The starting design was a 118-residue nanobody (VHH), modelled against a largely helical site on Protein C10 from Lygus hesperus. Structures and outcomes alike were computed, so every gain, loss or preservation of binding described here is a prediction rather than a measurement.

Target sequence: MMSDPSIFTPETARAALNAILEALEQEDNAVKINEAKVGAGNDMLKVMQYVFPLIVQVEMDVIKKFGFTDTREGIIQFTQLIVSLEKEDDIVADLHSQVRGYYLPPVTISNDMGL

Starting nanobody: QVQLVETGGGLVQPGGSLKLSCAASGSSYIILIVGWYRQAPGKQRELVATMFGISFALSEDSVKGRFTISRDNAKNTVYLQMNSLKPEDTAVYYCNANLWGDILRDYWGQGTQVTVSS

Predicted complex (target, then binder):
Amino acid sequence: MMSDPSIFTPETARAALNAILEALEQEDNAVKINEAKVGAGNDMLKVMQYVFPLIVQVEMDVIKKFGFTDTREGIIQFTQLIVSLEKEDDIVADLHSQVRGYYLPPVTISNDMGL
Amino acid sequence: QVQLVETGGGLVQPGGSLKLSCAASGSSYIILIVGWYRQAPGKQRELVATMFGISFALSEDSVKGRFTISRDNAKNTVYLQMNSLKPEDTAVYYCNANLWGDILRDYWGQGTQVTVSS
């Protein structure tokens, strides 16, 4: 099981984040996400309750291919590694911002506000 | 600050049921992740169940099919329904939350004792 942060590099982080973005764009996921967004409307509470879990489910499915467990602990560990790498790699930061943009408004994406 | 308080623990016979509650209070916030953990005497704290938002819930293998996590946003409360309880489920149960704005910071309750014994 891959959980050693000393071997998680910016290159691996970029690959994982790109894979997440590609998975989010697949038709089945895009339809579900769009339906949840329409149902939530302009209500941020509903976005967090209905859209956020769909994004997390896609993230968990993808990161297990990169050695993380598909559990709460796995997604938190993944995110902690990504956040630490953002400080060193602007591309990692940009890709992670794009993932968070699925459920966060642009003005708040630069903070530690999501997975 | 978010305050988490667990209730609903107690003594129950094997095969019985309990419903734990975790009330969240404090400033306005959006809870993104809610979890239940337990710690038996002499053991490490372990995750039991997690819920992301309102639609994505996971239960650990040891309790799958017996324990159900749920939430009531109107009351700002999270629940753990525990059925078919076994002596092995005896532990202090803690609720945990991660919030929008700092998803990596955990907020913990003080715990509630569950004892399953004849």
């Amino acid at each position: 099981m891959m959980s050693d942060p000393s071997i998680f590099t910016p290159e691996t982080a970029r690959a994982a984040l790109n894979a997440i973005l590609e998975a989010l764009e697949q038709e089945d996921n895009a339809v579900k996400i769009n339906e949840a967004k329409v149902g939530a409307g302009n209500d941020m509470l509903k976005v967090m309750q209905y859209v956020f879990p769909l994004i997390v489910q896609v993230e968990m499915d993808v990161i297990k291919k990169f050695g993380f467990t598909d559990t709460r602990e796995g997604i938190i560990q993944f995110t902690q590694l990504i956040v630490s790498l953002e400080k060193e790699d602007d591309i990692v930061a940009d890709l992670h911002s794009q993932v968070r943009g699925y459920y966060l408004p642009p003005v708040t994406i630069s903070n530690d506000m999501g997975l | 600050q978010v305050q988490l308080v667990e209730t609903g623990g107690g003594l129950v016979q094997p095969g019985g049921s309990l419903k734990l509650s975790c009330a969240a209070s404090g400033s306005s916030y959006i809870i993104l992740i809610v979890g239940w953990y337990r710690q038996a005497p002499g053991k490490q704290r372990e995750l039991v169940a997690t819920m992301f938002g309102i639609s994505f819930a996971l239960s650990e293998d040891s309790v799958k099919g017996r324990f159900t996590i749920s939430r009531d946003n109107a009351k700002n409360t999270v629940y753990l329904q525990m059925n078919s309880l076994k002596p092995e489920d005896t532990a202090v149960y803690y609720c945990n939350a991660n919030l929008w704005g700092d998803i990596l910071r955990d907020y913990w309750g003080q715990g509630t004792q569950v004892t399953v014994s004849s």

Residues are numbered sequentially along each chain, not by an antibody scheme. The nanobody surrounded target Arg72, offering hydrogen bonds from Tyr37, Asn96 and Asn98 and a salt bridge from Asp106. Its CDR1 lay against target Leu45, Met48 and Phe52, and its CDR2 covered the helical face from Gln49 to Met60. In CDR3, Trp100 reached target Met44, Met48, Leu104 and Met113. Each step edited the best design so far and was compared with it; edit names always refer to the nanobody.

The first step, p.Leu58Lys in CDR2, was predicted to be severely damaging. Leucine had only grazed target Met60 and Asp70, and the lysine variant could not be placed reliably on the target. So marginal a contact did not explain the result.

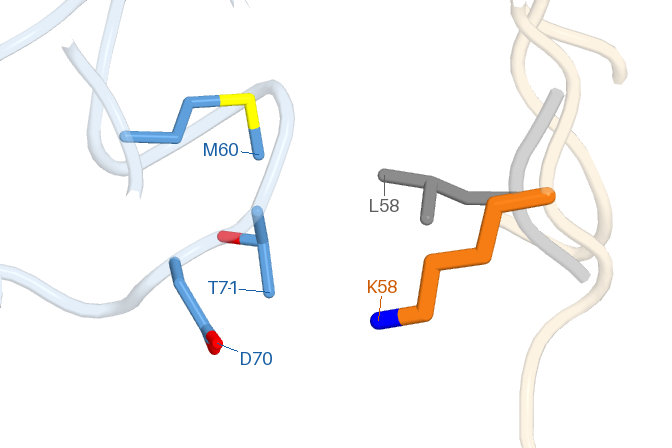
The p.Leu58Lys edit, overlaid on the earlier pose near target Met60, Asp70 and Thr71, with the old side chain gray, the new one orange and target residues blue. Dashes in these pictures mark polar contacts in a single prediction; some don't hold up in repeat predictions, and the text doesn't count them.

Combining p.Ile103Tyr and p.Leu104Asn in CDR3 gave a far poorer predicted binder, with no dependable pose. Ile103 had rested on target Gly114 and Leu115, and Leu104 on Ile76, Thr79 and Gln80. A bulky ring or a polar amide may have suited this aliphatic packing badly, but the two effects could not be separated.

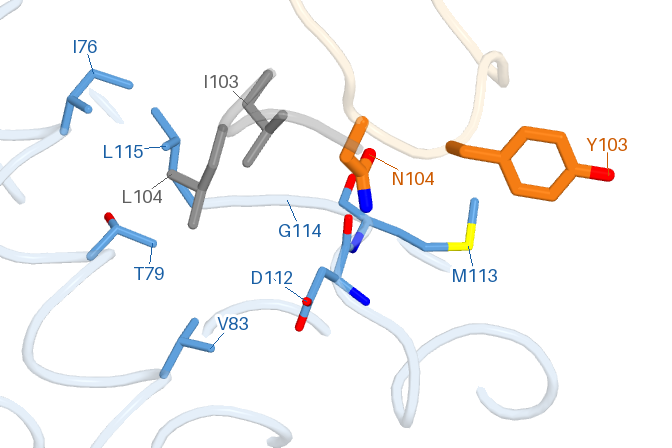
The p.Ile103Tyr and p.Leu104Asn edits, overlaid on the earlier pose near target Ile76, Thr79, Gly114 and Leu115.

The CDR2 pair p.Ile54Phe and p.Phe56Leu was strongly disfavored by the calculation. Ile54 had touched target Gln49 and Tyr50, with a backbone hydrogen bond to the former, while Phe56 covered Val56, Gln57 and Met60. Both replacements were hydrophobic, and the old contacts did not reveal why the variant's placement became uncertain.

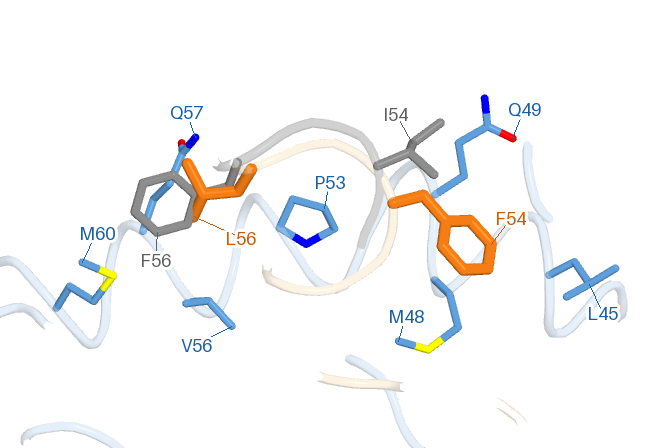
The p.Ile54Phe and p.Phe56Leu edits beside target Met48, Gln49, Val56 and Met60.

For p.Leu58Gly with p.Asn98Gly, the predicted effect was sharply negative, and no reliable complex emerged. Leu58 had contributed little contact, whereas Asn98 in CDR3 had hydrogen-bonded to target Arg72. Losing that amide was a plausible cause, although glycine could also have loosened either loop.

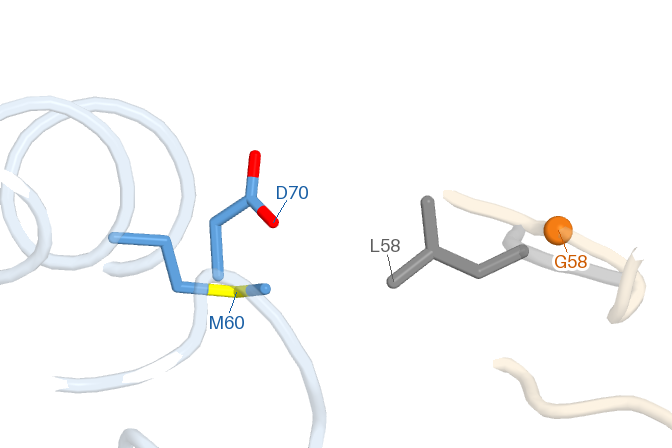
The p.Leu58Gly edit, overlaid on the earlier pose near target Met60 and Asp70.

Together, p.Phe56Ala and p.Gly101Lys were predicted to diminish binding greatly. Alanine removed the ring lying over target Val56, Gln57 and Met60, while lysine added a long, charged chain where CDR3 had brushed Asp112 and Met113. Either might have accounted for the unresolved binding mode.

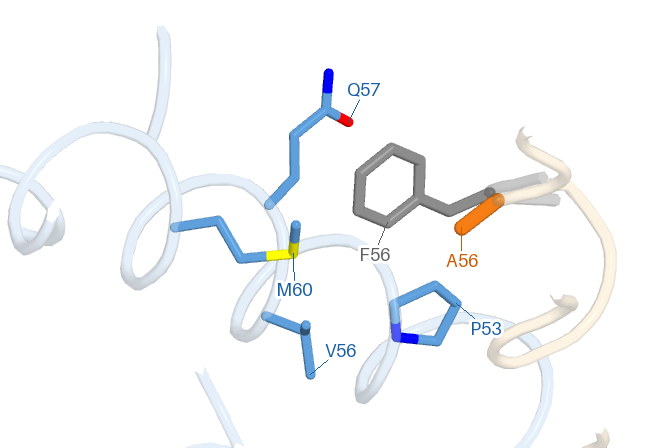
The p.Phe56Ala edit, overlaid on the earlier pose near target Pro53, Val56, Gln57 and Met60.

The next step joined p.Leu32Phe to p.Ser55Lys and produced a much poorer predicted binder. Leu32 in CDR1 had sat against target Met48 and Phe52, and Ser55 in CDR2 at the edge of Gln49 and Pro53. Both side chains grew, so crowding was possible, but there was no trustworthy pose in which to check.

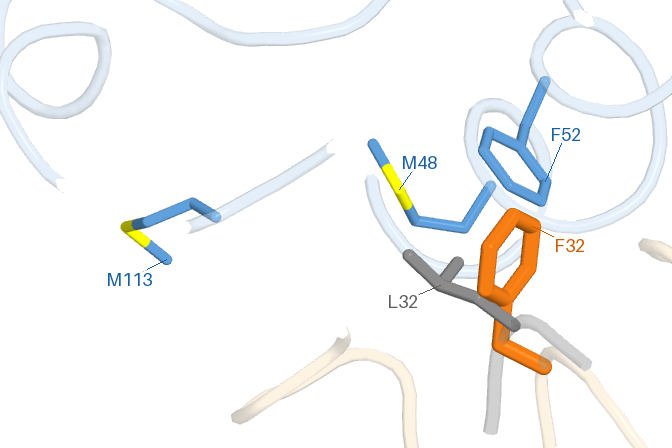
The p.Leu32Phe edit, overlaid on the earlier pose near target Met48, Phe52 and Met113.

The edits p.Ile33Ser and p.Asn96Gly were predicted to be highly damaging and left the complex ill defined. Ile33 in CDR1 had leaned on target Phe52 and Arg72, and Asn96 in CDR3 had hydrogen-bonded to that arginine. The pair thus probably stripped both nonpolar and polar support from one region.

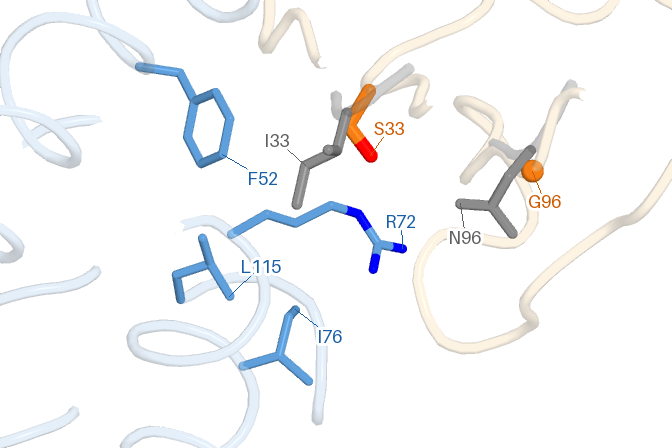
The p.Ile33Ser and p.Asn96Gly edits, overlaid on the earlier pose near target Phe52 and Arg72.

On its own, p.Leu32Glu had a strongly negative predicted effect, with no credible placement. A carboxylate is costly to remove from water, and target Met48 and Phe52, the leucine's nonpolar neighbors, could presumably offer it little compensation.

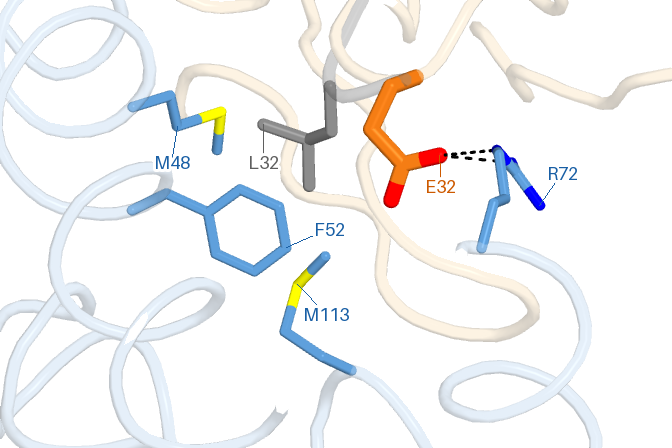
The p.Leu32Glu edit beside target Met48, Phe52, Arg72 and Met113.

Pairing p.Thr50Ala with p.Asn98Gly was heavily disfavored by the calculation, and the pose was again uncertain. Thr50 in CDR2 had pressed against target Arg72, to which Asn98 hydrogen-bonded. Both variants lacking Asn98 had now fared badly, which suggested, without isolating it, a role for this amide.

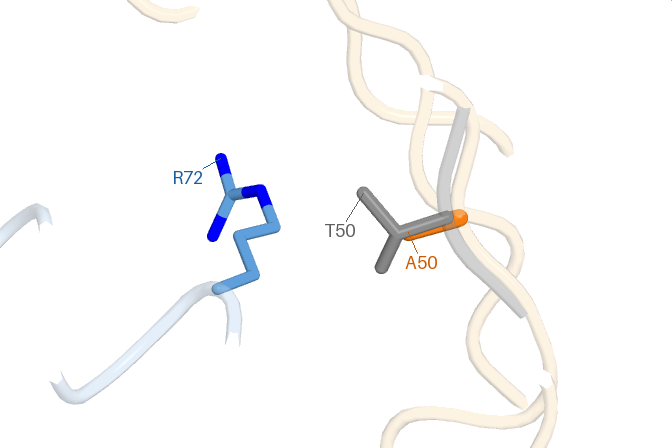
The p.Thr50Ala edit, overlaid on the earlier pose near target Arg72.

The combination of p.Leu32Phe and p.Phe56Thr was predicted to diminish binding severely and yielded no convincing complex. It put more bulk against target Met48 and Phe52 and left a small, polar side chain facing Val56 and Met60. Either could have disturbed the hydrophobic fit. The starting sequence remained the best design so far.

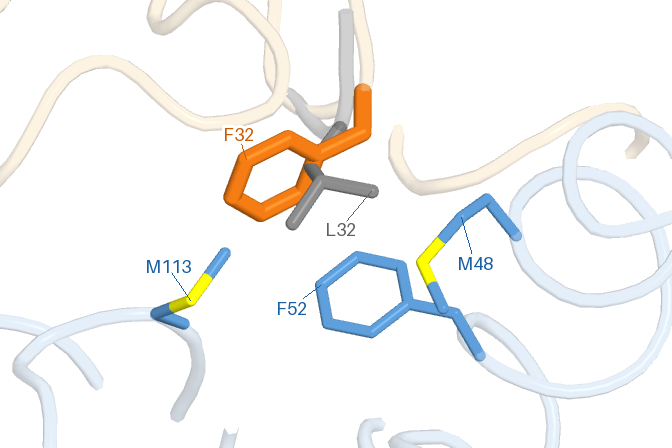
The p.Leu32Phe edit, overlaid on the earlier pose beside target Met48 and Phe52.

The single edit p.Leu32Ala was predicted to boost binding greatly and was carried forward. Alanine kept the contact with target Phe52 but gave up Met48. Meanwhile, nanobody Trp100 left target Met113 and gained Val47, Phe52 and Tyr103, and CDR3 lost its backbone hydrogen bond to Asp112 and its contact with Gly114. A small, nonpolar residue apparently made room for the tryptophan to settle, a reading consistent with the earlier phenylalanine and glutamate variants.

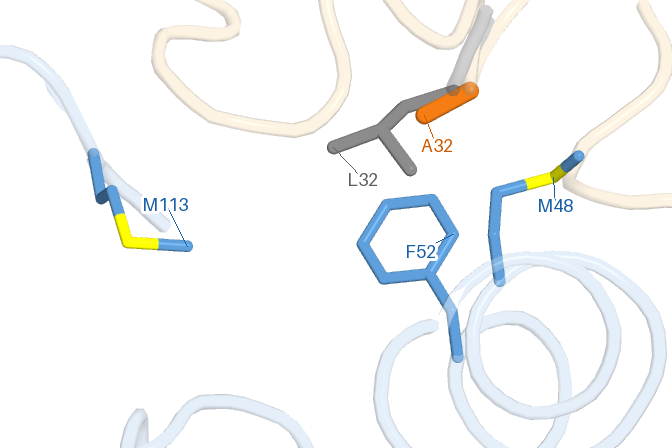
The p.Leu32Ala edit beside target Met48, Phe52 and Met113.

Adding p.Ile54Phe and p.Gly101Ala was predicted to be advantageous, and both were retained. Position 54 traded target Tyr50 for Leu45 and Met48 while still touching Gln49, and its backbone hydrogen bond moved from Gln49 to Met48. Nanobody Ser55 gained a hydrogen bond to the Gln49 backbone, although nanobody Ala32 and Phe52 both lost touch with target Phe52. Ala101 merely skimmed target Met113. The ring's new hydrophobic packing was the more visible explanation, but neither edit was tested alone.

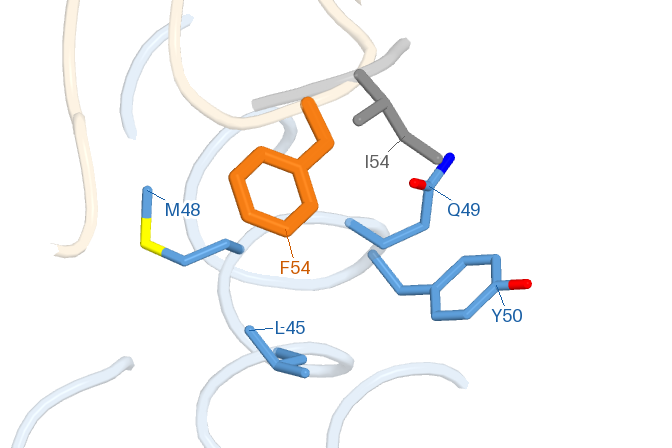
The p.Ile54Phe edit beside target Leu45, Met48, Gln49 and Tyr50.

The step combining p.Leu58Lys and p.Leu99Pro gave a better predicted binder, which became the best design so far. Lysine lay along target Met60 and hydrogen-bonded to the Asp70 backbone, as suits a hydrocarbon chain ending in an amine, and Ala32 regained target Phe52. Position 99 made no lasting contact before or after, though proline may have stiffened CDR3. Since the same lysine had been disfavored in the starting design, its value seemed to depend on the proline or the intervening edits.

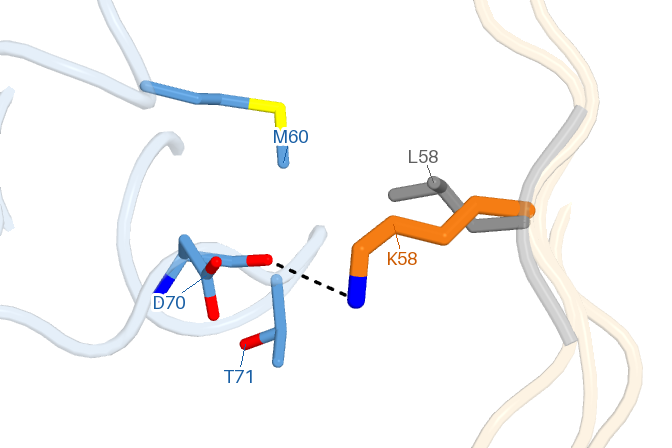
The p.Leu58Lys edit beside target Met60, Asp70 and Thr71.

By itself, p.Phe56Leu was predicted to be tolerated, bringing no clear change, and was not kept. Leucine held target Pro53 and Gln57 but no longer reached Val56 or Met60, and nanobody Lys58 lost its hydrogen bond to Asp70. A smaller hydrophobic residue appeared sufficient here. The variant also carried both edits of the third step, suggesting that their earlier cost depended on the surrounding sequence.

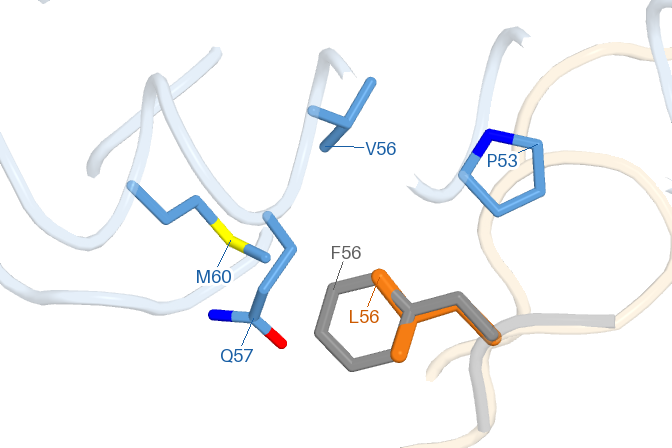
The p.Phe56Leu edit beside target Pro53, Val56, Gln57 and Met60.

The predicted effect of p.Trp100Val with p.Arg105Leu was essentially neutral, and neither was adopted. Valine preserved contact with target Met48, Tyr103 and Leu104 but relinquished Met44, Phe52 and Met113; position 105 had no persistent partner in either form. New packing by nanobody Ile103 on target Ile76 and Thr79, and by framework Leu47 on target Glu73, may have offset the losses.

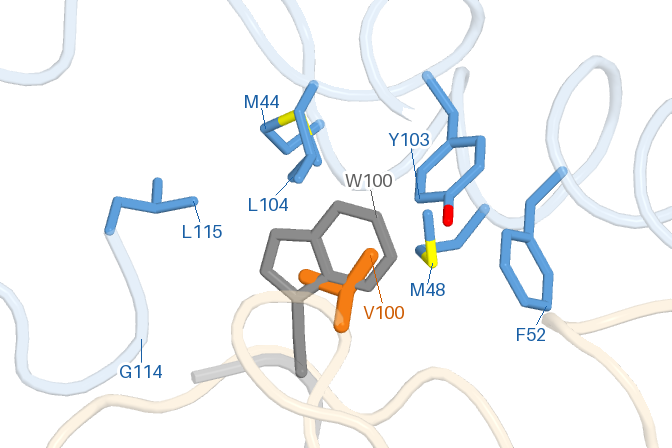
The p.Trp100Val edit beside target Met44, Met48, Phe52, Tyr103 and Leu104.

Introducing p.Phe52Ile and p.Asp106Thr was predicted to be very damaging, and no pose could be trusted. Nanobody Phe52 in CDR2 had nestled among target Val56, Met60, Arg72 and Ile75, while Asp106 in CDR3 formed the salt bridge to Arg72. The arginine lost an aromatic neighbor and a countercharge at once, and either loss could have mattered.

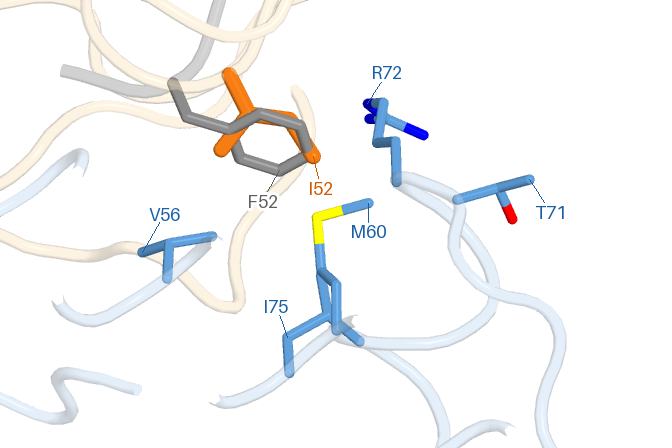
The p.Phe52Ile edit, overlaid on the earlier pose near target Val56, Met60, Arg72 and Ile75.

The edits p.Lys58Arg and p.Leu104Val gave a poorer predicted binder and were set aside. Arginine reproduced the lysine's contacts with target Met60 and Asp70, whereas valine kept Thr79 and Gln80 but fell short of Ile76 and Val83. Elsewhere, nanobody Phe52 lost target Ile75, Phe56 lost Met60, and framework Asn73 lost its hydrogen bond to Gln49. The shortened side chain at position 104 was the likelier cause, though it was not isolated.

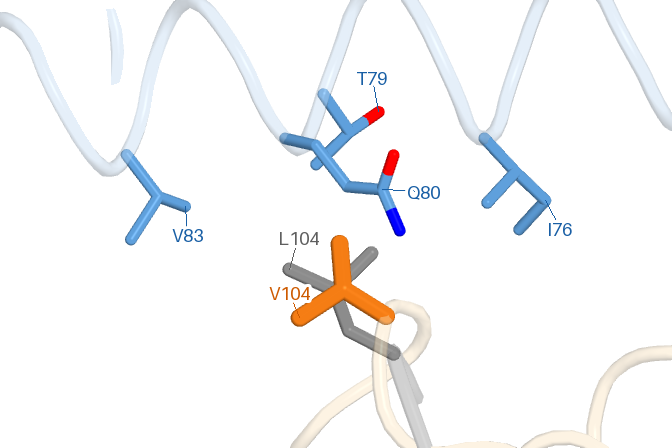
The p.Leu104Val edit beside target Ile76, Thr79, Gln80 and Val83.

The best design overall therefore carried p.Leu32Ala, p.Ile54Phe, p.Leu58Lys, p.Leu99Pro and p.Gly101Ala. It was a far better predicted binder than the start, with a confidently modelled interface.

Final nanobody: QVQLVETGGGLVQPGGSLKLSCAASGSSYIIAIVGWYRQAPGKQRELVATMFGFSFAKSEDSVKGRFTISRDNAKNTVYLQMNSLKPEDTAVYYCNANPWADILRDYWGQGTQVTVSS

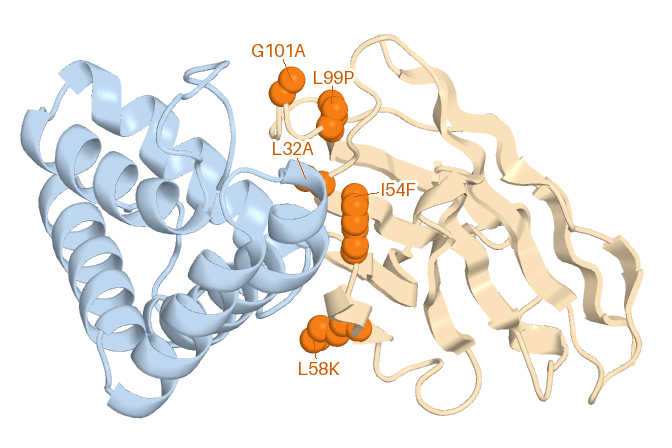
The whole final complex, with the target pale blue, the nanobody pale orange and the side chains that differ from the start as orange spheres.

For this target, the predictions favored a binder that enclosed Arg72 with hydrogen-bonding side chains at 37, 96 and 98, an acid at 106, and packing from Ile33, Thr50 and Phe52. Around that center they favored hydrophobic cover: phenylalanine at 54 against target Leu45 and Met48, phenylalanine or leucine at 56, tryptophan at 100 (or valine, in one paired edit), isoleucine at 103, and a full-length leucine at 104 to span target Ile76 to Val83. The clearest preference was for a small, nonpolar residue at binder position 32, while lysine at 58 was favored only alongside the other retained edits. The calculations argued against charge or bulk at 32, very small or polar residues at 56, shortening 104, and removing the partners of target Arg72, although most of these warnings rested on paired edits.